Scientist: The site centres on a helical glutamate that three binder side chains reach at once. It belongs to an Smr domain-containing protein from Bacillota, and the binder is a nanobody, numbered sequentially along its chain.

Target: MISSTIDLHQLTVVEAKDELDRTMDRLPKGTLELVVIHGFRHGQRLKSFVNRYQHPRINRKMKTLNPGQTIFVLKL

Starting nanobody: QVQLQESGGGLVQAGGSLRLSCTTSGLTSDILLLSWFRQAPGEEREFVGAIRLRYGKTDYADSVKGRFTISRDNAKNTFYLQMNSLKTEDTAVYYCAAAENNDIRNAGAYNYWGQGTQVTVSS

In silico complex, binder last:
């Protein structure tokens, strides 16, 4: 499985958007998922931002048993 | 070619301080993270802390938060780990590492590694 991970901990929403945009634009074709680590305990700003984030390559978003992360399932 | 070399390890009494250096060369714009990991005998490499090169922001393992600080001197191509209030459980080989991705705490995601420097904290 081709999977990548991005860790947004301690970034501002502006920085996190910049980093996600760069990553999503540059992910190799054939990448199946992006695991997005955003945290959950102290404030909900990154989690809410990740939940609302949009990019043309995203097919759908999935939750896992880890509430501090979200999976972006990517279009092929 | 990216090369990393640690220095500054040694023997120090508990409660003391030590500063490690990592001299870097060949860093490209693809390098996103510089980090410190450590490994005690029989253990896996453990994340200590990292700096995000684009934003200058640092992240630390809970076990070292408030005691360890990462900094950089770009003119000398060197980044540092300042270790204060050292404990015997901080005894380990310390490695600097660099990554072309943003998977900060995962040792398996790091592309380049130094050879390590021993830190021994005596009681």
């Amino acid at each position: 499985m081709i999977s990548s991970t991005i860790d947004l901990h301690q970034l501002t929403v502006v920085e996190a958007k910049d980093e996600l945009d760069r990553t999503m634009d540059r992910l190799p074709k054939g990448t199946l998922e992006l695991v997005v680590i955003h945290g959950f305990r102290h404030g909900q700003r990154l989690k809410s931002f990740v939940n609302r984030y949009q990019h043309p390559r995203i097919n759908r978003k999935m939750k896992t048993l880890n509430p501090g992360q979200t999976i972006f399932v990517l279009k092929l | 070619q990216v090369q990393l070399q640690e220095s500054g390890g040694g023997l120090v009494q508990a409660g003391g301080s030590l500063r490690l250096s990592c001299t870097t060369s060949g860093l490209t714009s693809d390098i996103l993270l510089l980090s410190w990991f450590r490994q005690a005998p029989g253990e896996e490499r453990e994340f200590v802390g990292a700096i995000r090169l684009r934003y200058g922001k640092t992240d630390y393992a809970d076990s070292v938060k408030g005691r360890f600080t990462i900094s950089r001197d770009n003119a000398k191509n060197t980044f540092y780990l300042q270790m204060n209030s050292l404990k015997t459980e901080d005894t380990a080989v310390y490695y600097c590492a660099a990554a072309e991705n943003n998977d900060i705490r995962n040792a398996g995601a790091y592309n380049y590694w130094g050879q390590g420097t021993q830190v021994t904290v005596s009681s």

How should I read the outcomes?

Colleague: Every structure and every effect on binding is computed, from a prediction model's view of the interface, rather than measured. Each round edits the parent, the best nanobody so far, and is compared with it.

Scientist: What does R54G, in CDR2, do?

Colleague: Computed binding goes down sharply. The arginine forms salt bridges with D18 and E19, that central glutamate, on the target's helix, and rests against target R22 despite their like charges. Glycine has no side chain to do this, and the variant cannot be placed reliably.

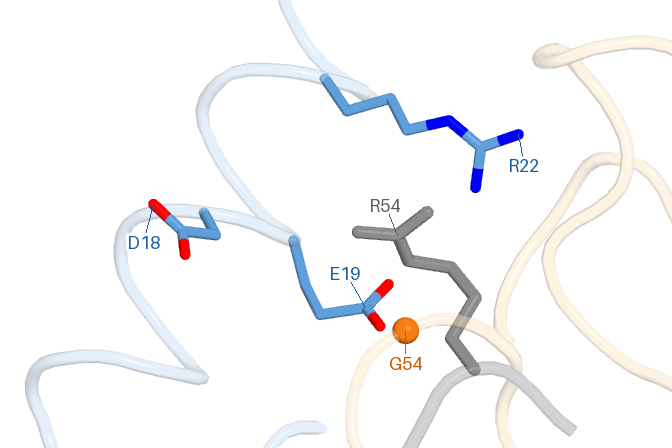
R54G beside target D18, E19 and R22, with the old side chain gray, the new residue orange and target residues blue. In every panel, a dashed line is a polar contact in that particular model; the text follows the consensus of the predictions, so the two can differ.

Scientist: And R52V, in the same loop?

Colleague: It is a far poorer predicted binder. R52 hydrogen-bonds to the target's backbone at D7 and H9, pairs with D7's charge and lies against L11. The variant's pose is uncertain, but a short, nonpolar valine cannot supply those polar bonds.

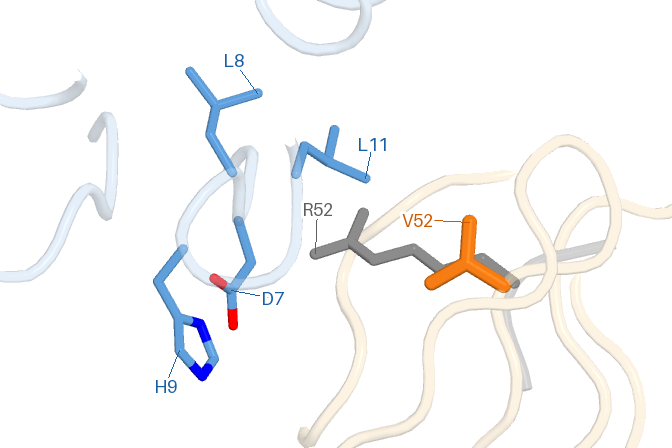
R52V with target D7, L8, H9 and L11.

Scientist: What about D59Y, further along CDR2?

Colleague: Computed binding is about unchanged, so the parent stays. Tyrosine removes a negative charge near target D7, touches target H9 and Q10, and hydrogen-bonds to H9's backbone. Binder K57 and T58 gain contacts with Q10 too, but R52 loses its salt bridge, perhaps offsetting the gains.

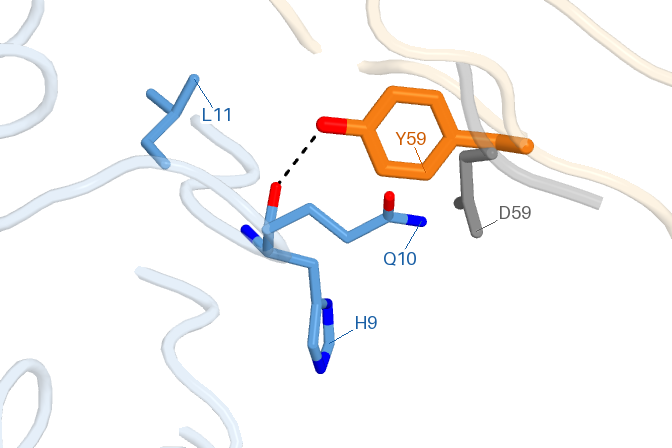
D59Y with target H9, Q10 and L11.

Scientist: How does R52Y/R54K/I104M fare?

Colleague: It is predicted to diminish binding greatly. Both CDR2 arginines change, along with CDR3's I104, which leans on target D7. With no dependable pose, this round cannot apportion the blame.

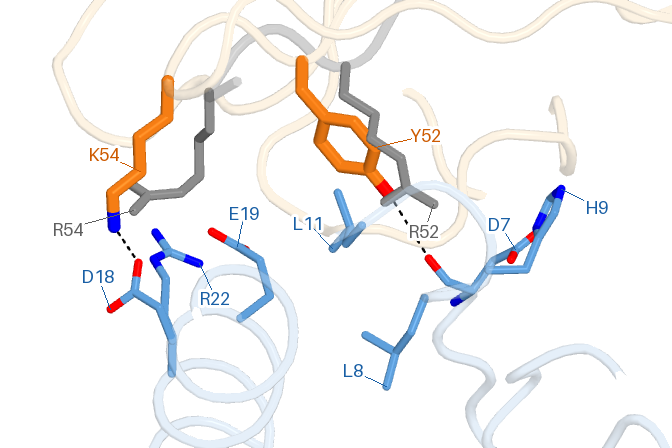
R52Y and R54K with target D7, H9, L11, D18, E19 and R22.

Scientist: What happens with Y55F, in CDR2?

Colleague: Predicted binding holds about level, and the edit is not kept. The tyrosine's hydrogen bonds to target D18, E19 and the E15 backbone disappear, while the ring still sits against L11, E15 and E19. That suggests the ring matters more than its hydroxyl.

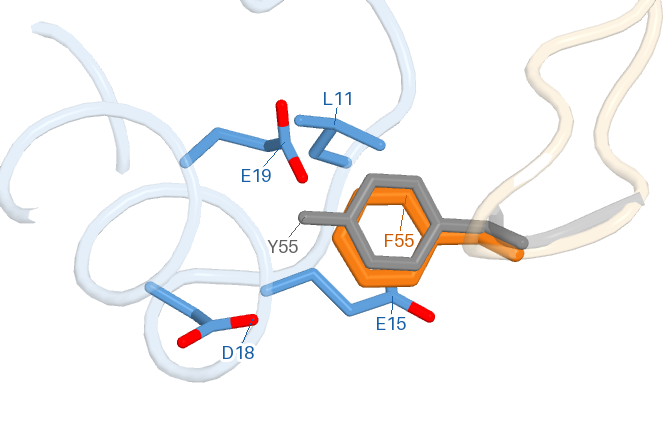
Y55F with target L11, E15, D18 and E19.

Scientist: And R52Y alone?

Colleague: That is a poorer predicted binder, with no settled placement. Tyrosine can donate a hydrogen bond, but probably cannot span the target backbone at D7 and H9 as arginine's forked tip does.

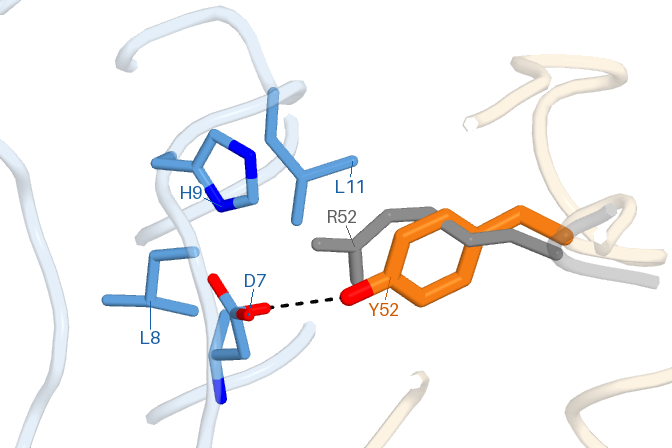
R52Y beside target D7, L8, H9 and L11.

Scientist: What does D103R do in CDR3?

Colleague: Computed binding goes down steeply, and the pose becomes unreliable. The aspartate simply touches T5 on the target's strand, which does not explain so large a loss. Either the added length or the reversed charge could matter.

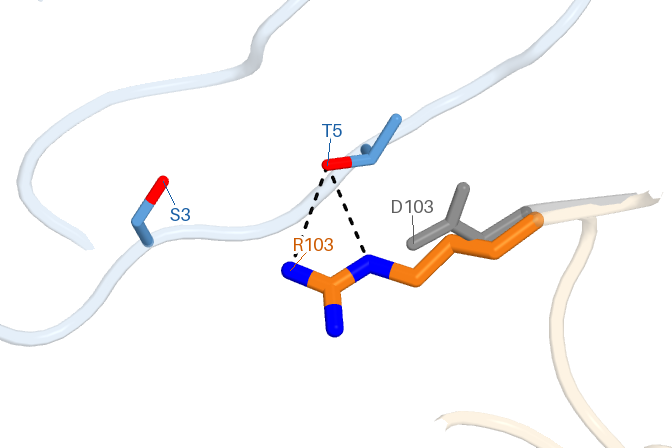
D103R with target S3 and T5.

Scientist: How about R52V/D59E/D103E?

Colleague: It is a much poorer predicted binder and has no trustworthy pose. The acids near target D7 and T5 keep their charge but lengthen. R52V alone already brings a large drop, so their effect is unknown.

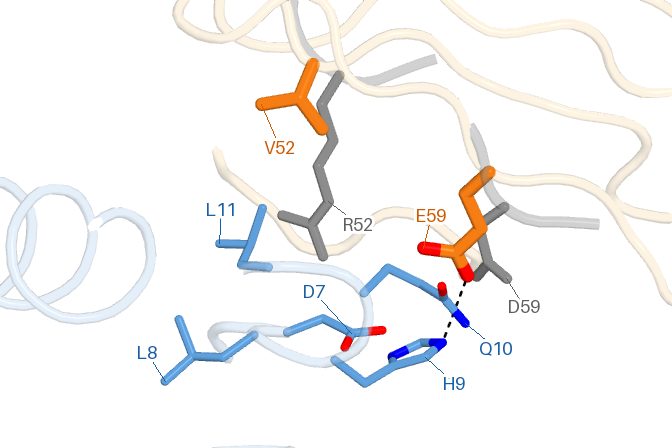
R52V and D59E with target D7, L8, H9, Q10 and L11.

Scientist: And N102L, in CDR3?

Colleague: Computed binding goes up, making this the parent. Leucine gives up asparagine's hydrogen bond to target E19 and nestles against that residue instead, keeping the contact with I6 and the backbone-to-backbone bond with D7. A nonpolar side chain plausibly suits the space beside I6. Binder R54 also loses its salt bridge to target D18.

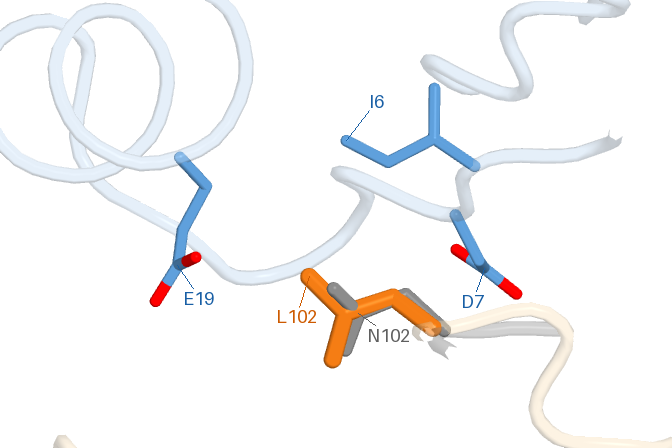
N102L with target I6, D7 and E19.

Scientist: What comes of R52I/Y55Q/K57T?

Colleague: A large drop in computed binding. The edits remove R52's backbone-binding tip, Y55's ring, and K57, which pairs with target E15 and hydrogen-bonds to the Q10 backbone. No clear pose emerges, and the three effects cannot be separated.

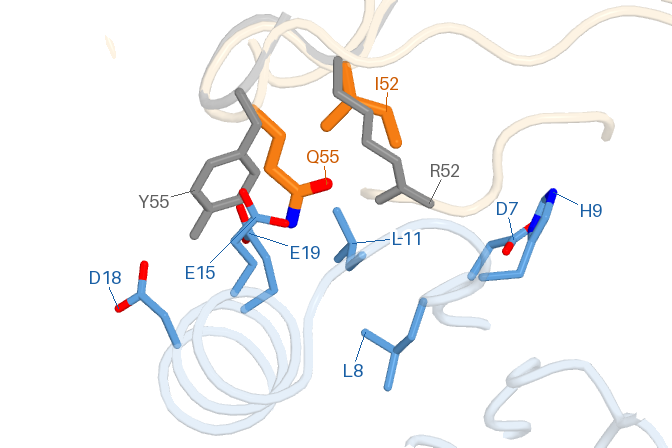
Y55Q and R52I, laid onto the parent's pose, with target D7, H9, L11, E15, D18 and E19.

Scientist: What about Y55D?

Colleague: It is predicted to diminish binding severely. The model cannot place it with confidence, but aspartate would replace the ring against target L11 with a negative charge among E15, D18 and E19, where repulsion is likely.

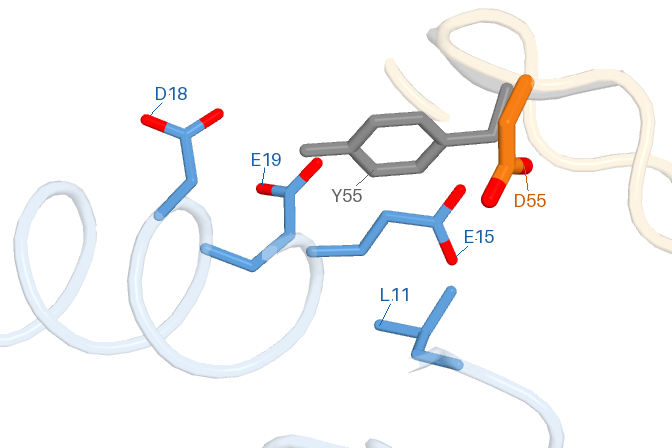
Y55D, laid onto the parent's pose, with target L11, E15, D18 and E19.

Scientist: And R54K/T58V/I104V?

Colleague: Computed binding hardly moves, so the parent stands. Lysine pairs with both target D18 and E19, where arginine pairs with E19 and crowds R22. V58 turns a glancing contact with target Q10 into a backbone hydrogen bond, and V104 still touches target D7. Lysine seems an acceptable positive charge at 54, at least in this combination.

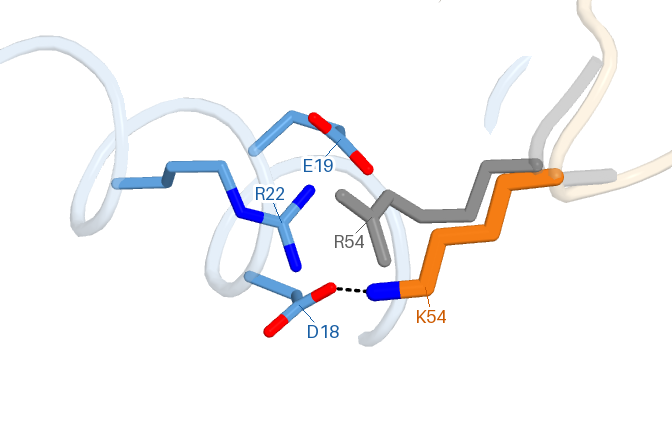
R54K with target D18, E19 and R22.

Scientist: How does Y55K do?

Colleague: It is a poorer predicted binder. Lysine forms a salt bridge with target D18 but loses the ring's contacts with L11, E15 and E19. Binder R54 regains D18 and K57 reaches L11, while R52's salt bridge and L102's contact with E19 go. Complementary charge apparently cannot replace the ring.

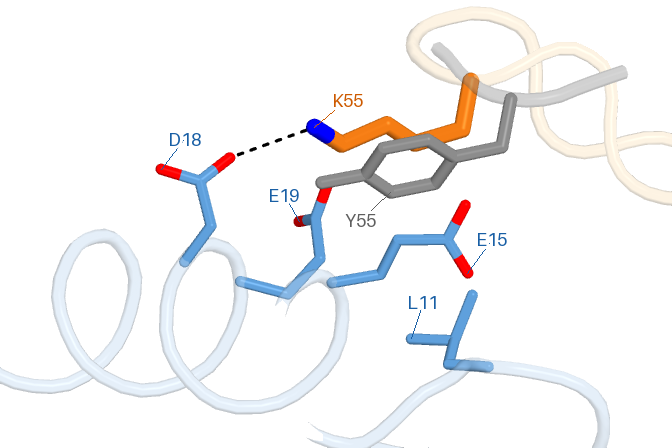
Y55K with target L11, E15, D18 and E19.

Scientist: And R54V?

Colleague: Computed binding goes far down, leaving the pose in doubt. Valine cannot form the salt bridge to target E19. Together with the glycine and lysine variants, this points to a need for a long, positive side chain.

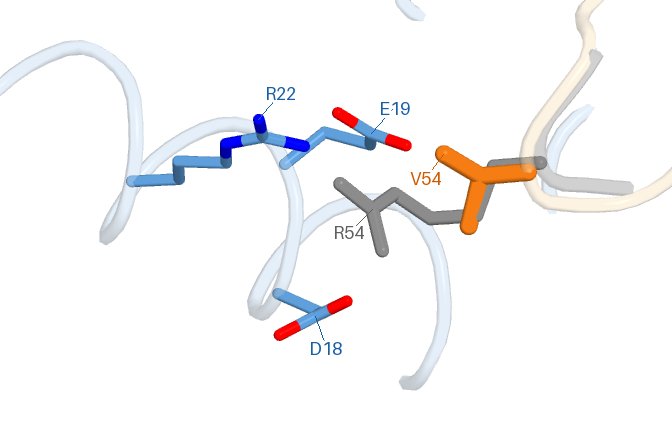
R54V with target D18, E19 and R22.

Scientist: What does L32R, in CDR1, do?

Colleague: It is predicted to boost binding and is carried forward. Leucine has no consistent target contact, whereas arginine forms a salt bridge with target E19 and hydrogen-bonds to its backbone and to T23. These bonds seem to outweigh the nearby positive charges of target R22 and R26. Binder R54 switches its salt bridge from E19 to D18, and Y55 slips off L11.

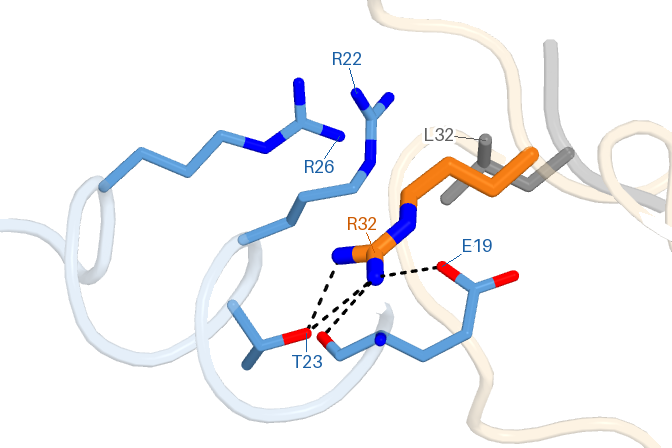
L32R with target E19, R22, T23 and R26.

Scientist: And L102Y?

Colleague: That makes a far poorer predicted binder, without a reliable pose. Leucine fits between target I6 and E19. Tyrosine may be too bulky there to let the backbone bond with D7 form.

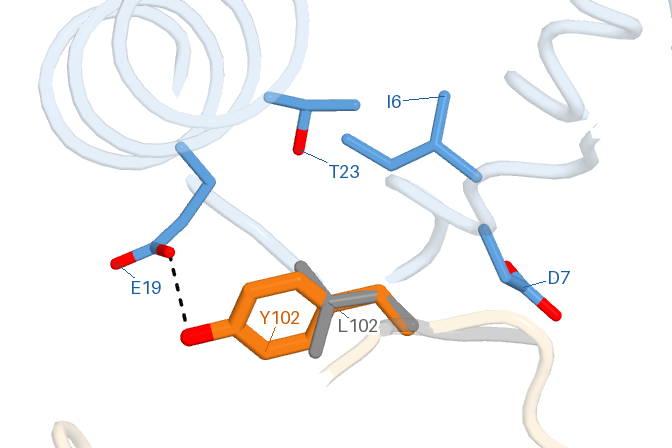
L102Y with target I6, D7, E19 and T23.

Scientist: What about R52G/D59A/E100G?

Colleague: Computed binding goes down heavily. None of the new residues holds a lasting target contact, so R52's bonds vanish, as does the backbone hydrogen bond from CDR3's E100 to target R26. Earlier rounds make R52G a suspect, though it is not isolated here.

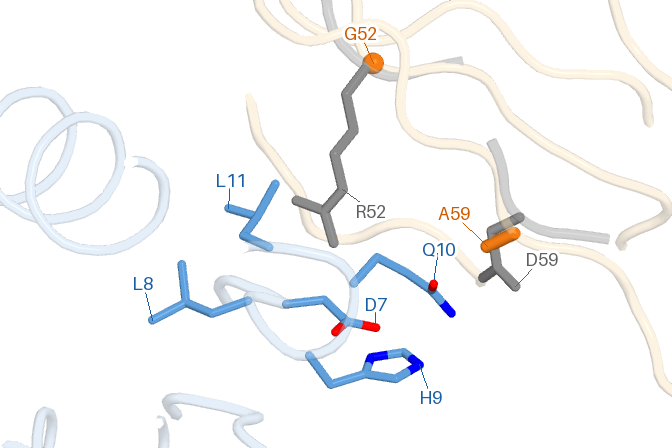
R52G and D59A with target D7, L8, H9, Q10 and L11.

Scientist: How does K57R/L102S/I104V fare?

Colleague: It is a better predicted binder and becomes the parent. R57 keeps the salt bridge to target E15 and trades the Q10 backbone bond for close contact with L11 and E15. S102 leaves target I6 but hydrogen-bonds to E19 and retains the backbone bond with D7, which V104 still touches. Binder Y55 regains L11 and the E15 backbone, R32 loses its E19 backbone bond but meets R22, and R54 sits less snugly against D18 and E19. No single edit can take the credit.

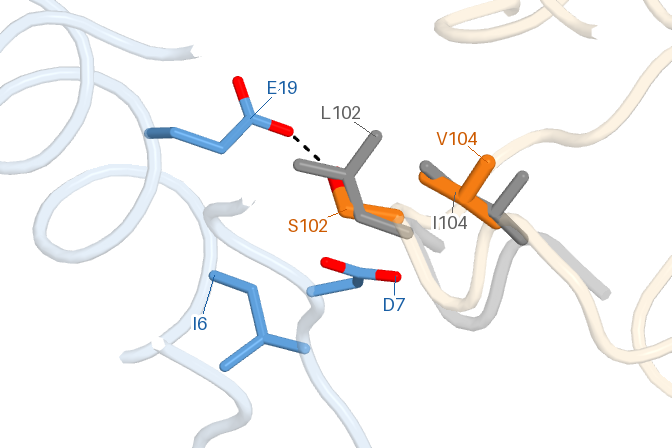
L102S and I104V with target I6, D7 and E19.

Scientist: Which design is best overall?

Colleague: That one, carrying L32R/K57R/N102S/I104V relative to the start. It is a far better predicted binder than the starting nanobody, with a confidently modelled interface that also pairs binder D30 with target R26.

Final nanobody: QVQLQESGGGLVQAGGSLRLSCTTSGLTSDIRLLSWFRQAPGEEREFVGAIRLRYGRTDYADSVKGRFTISRDNAKNTFYLQMNSLKTEDTAVYYCAAAENSDVRNAGAYNYWGQGTQVTVSS

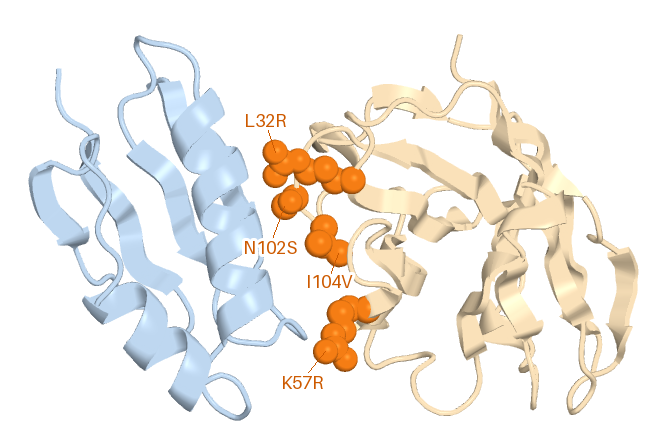
The whole final complex, with the target pale blue, the binder pale orange and side chains that differ from the start as orange spheres.

Scientist: So what does this target want from a binder?

Colleague: The predictions favor long, positive side chains along its acidic helix: binder R32 facing E19, arginine or lysine at 54 facing D18, and either at 57 facing E15. Among them, they favor an aromatic ring at 55, with the hydroxyl optional. Binder R52 is preferred over every replacement tried, probably for its bonds to the target backbone at D7 and H9, since the final design lacks its salt bridge.

Along the target's strand, they favor a small or medium residue at binder 102 that preserves the backbone bond to D7, aspartate over arginine at 103, and isoleucine or valine at 104. They argue against replacing R52, putting a short, uncharged residue at 54, swapping the ring at 55 for either charge, or placing a bulky ring at 102.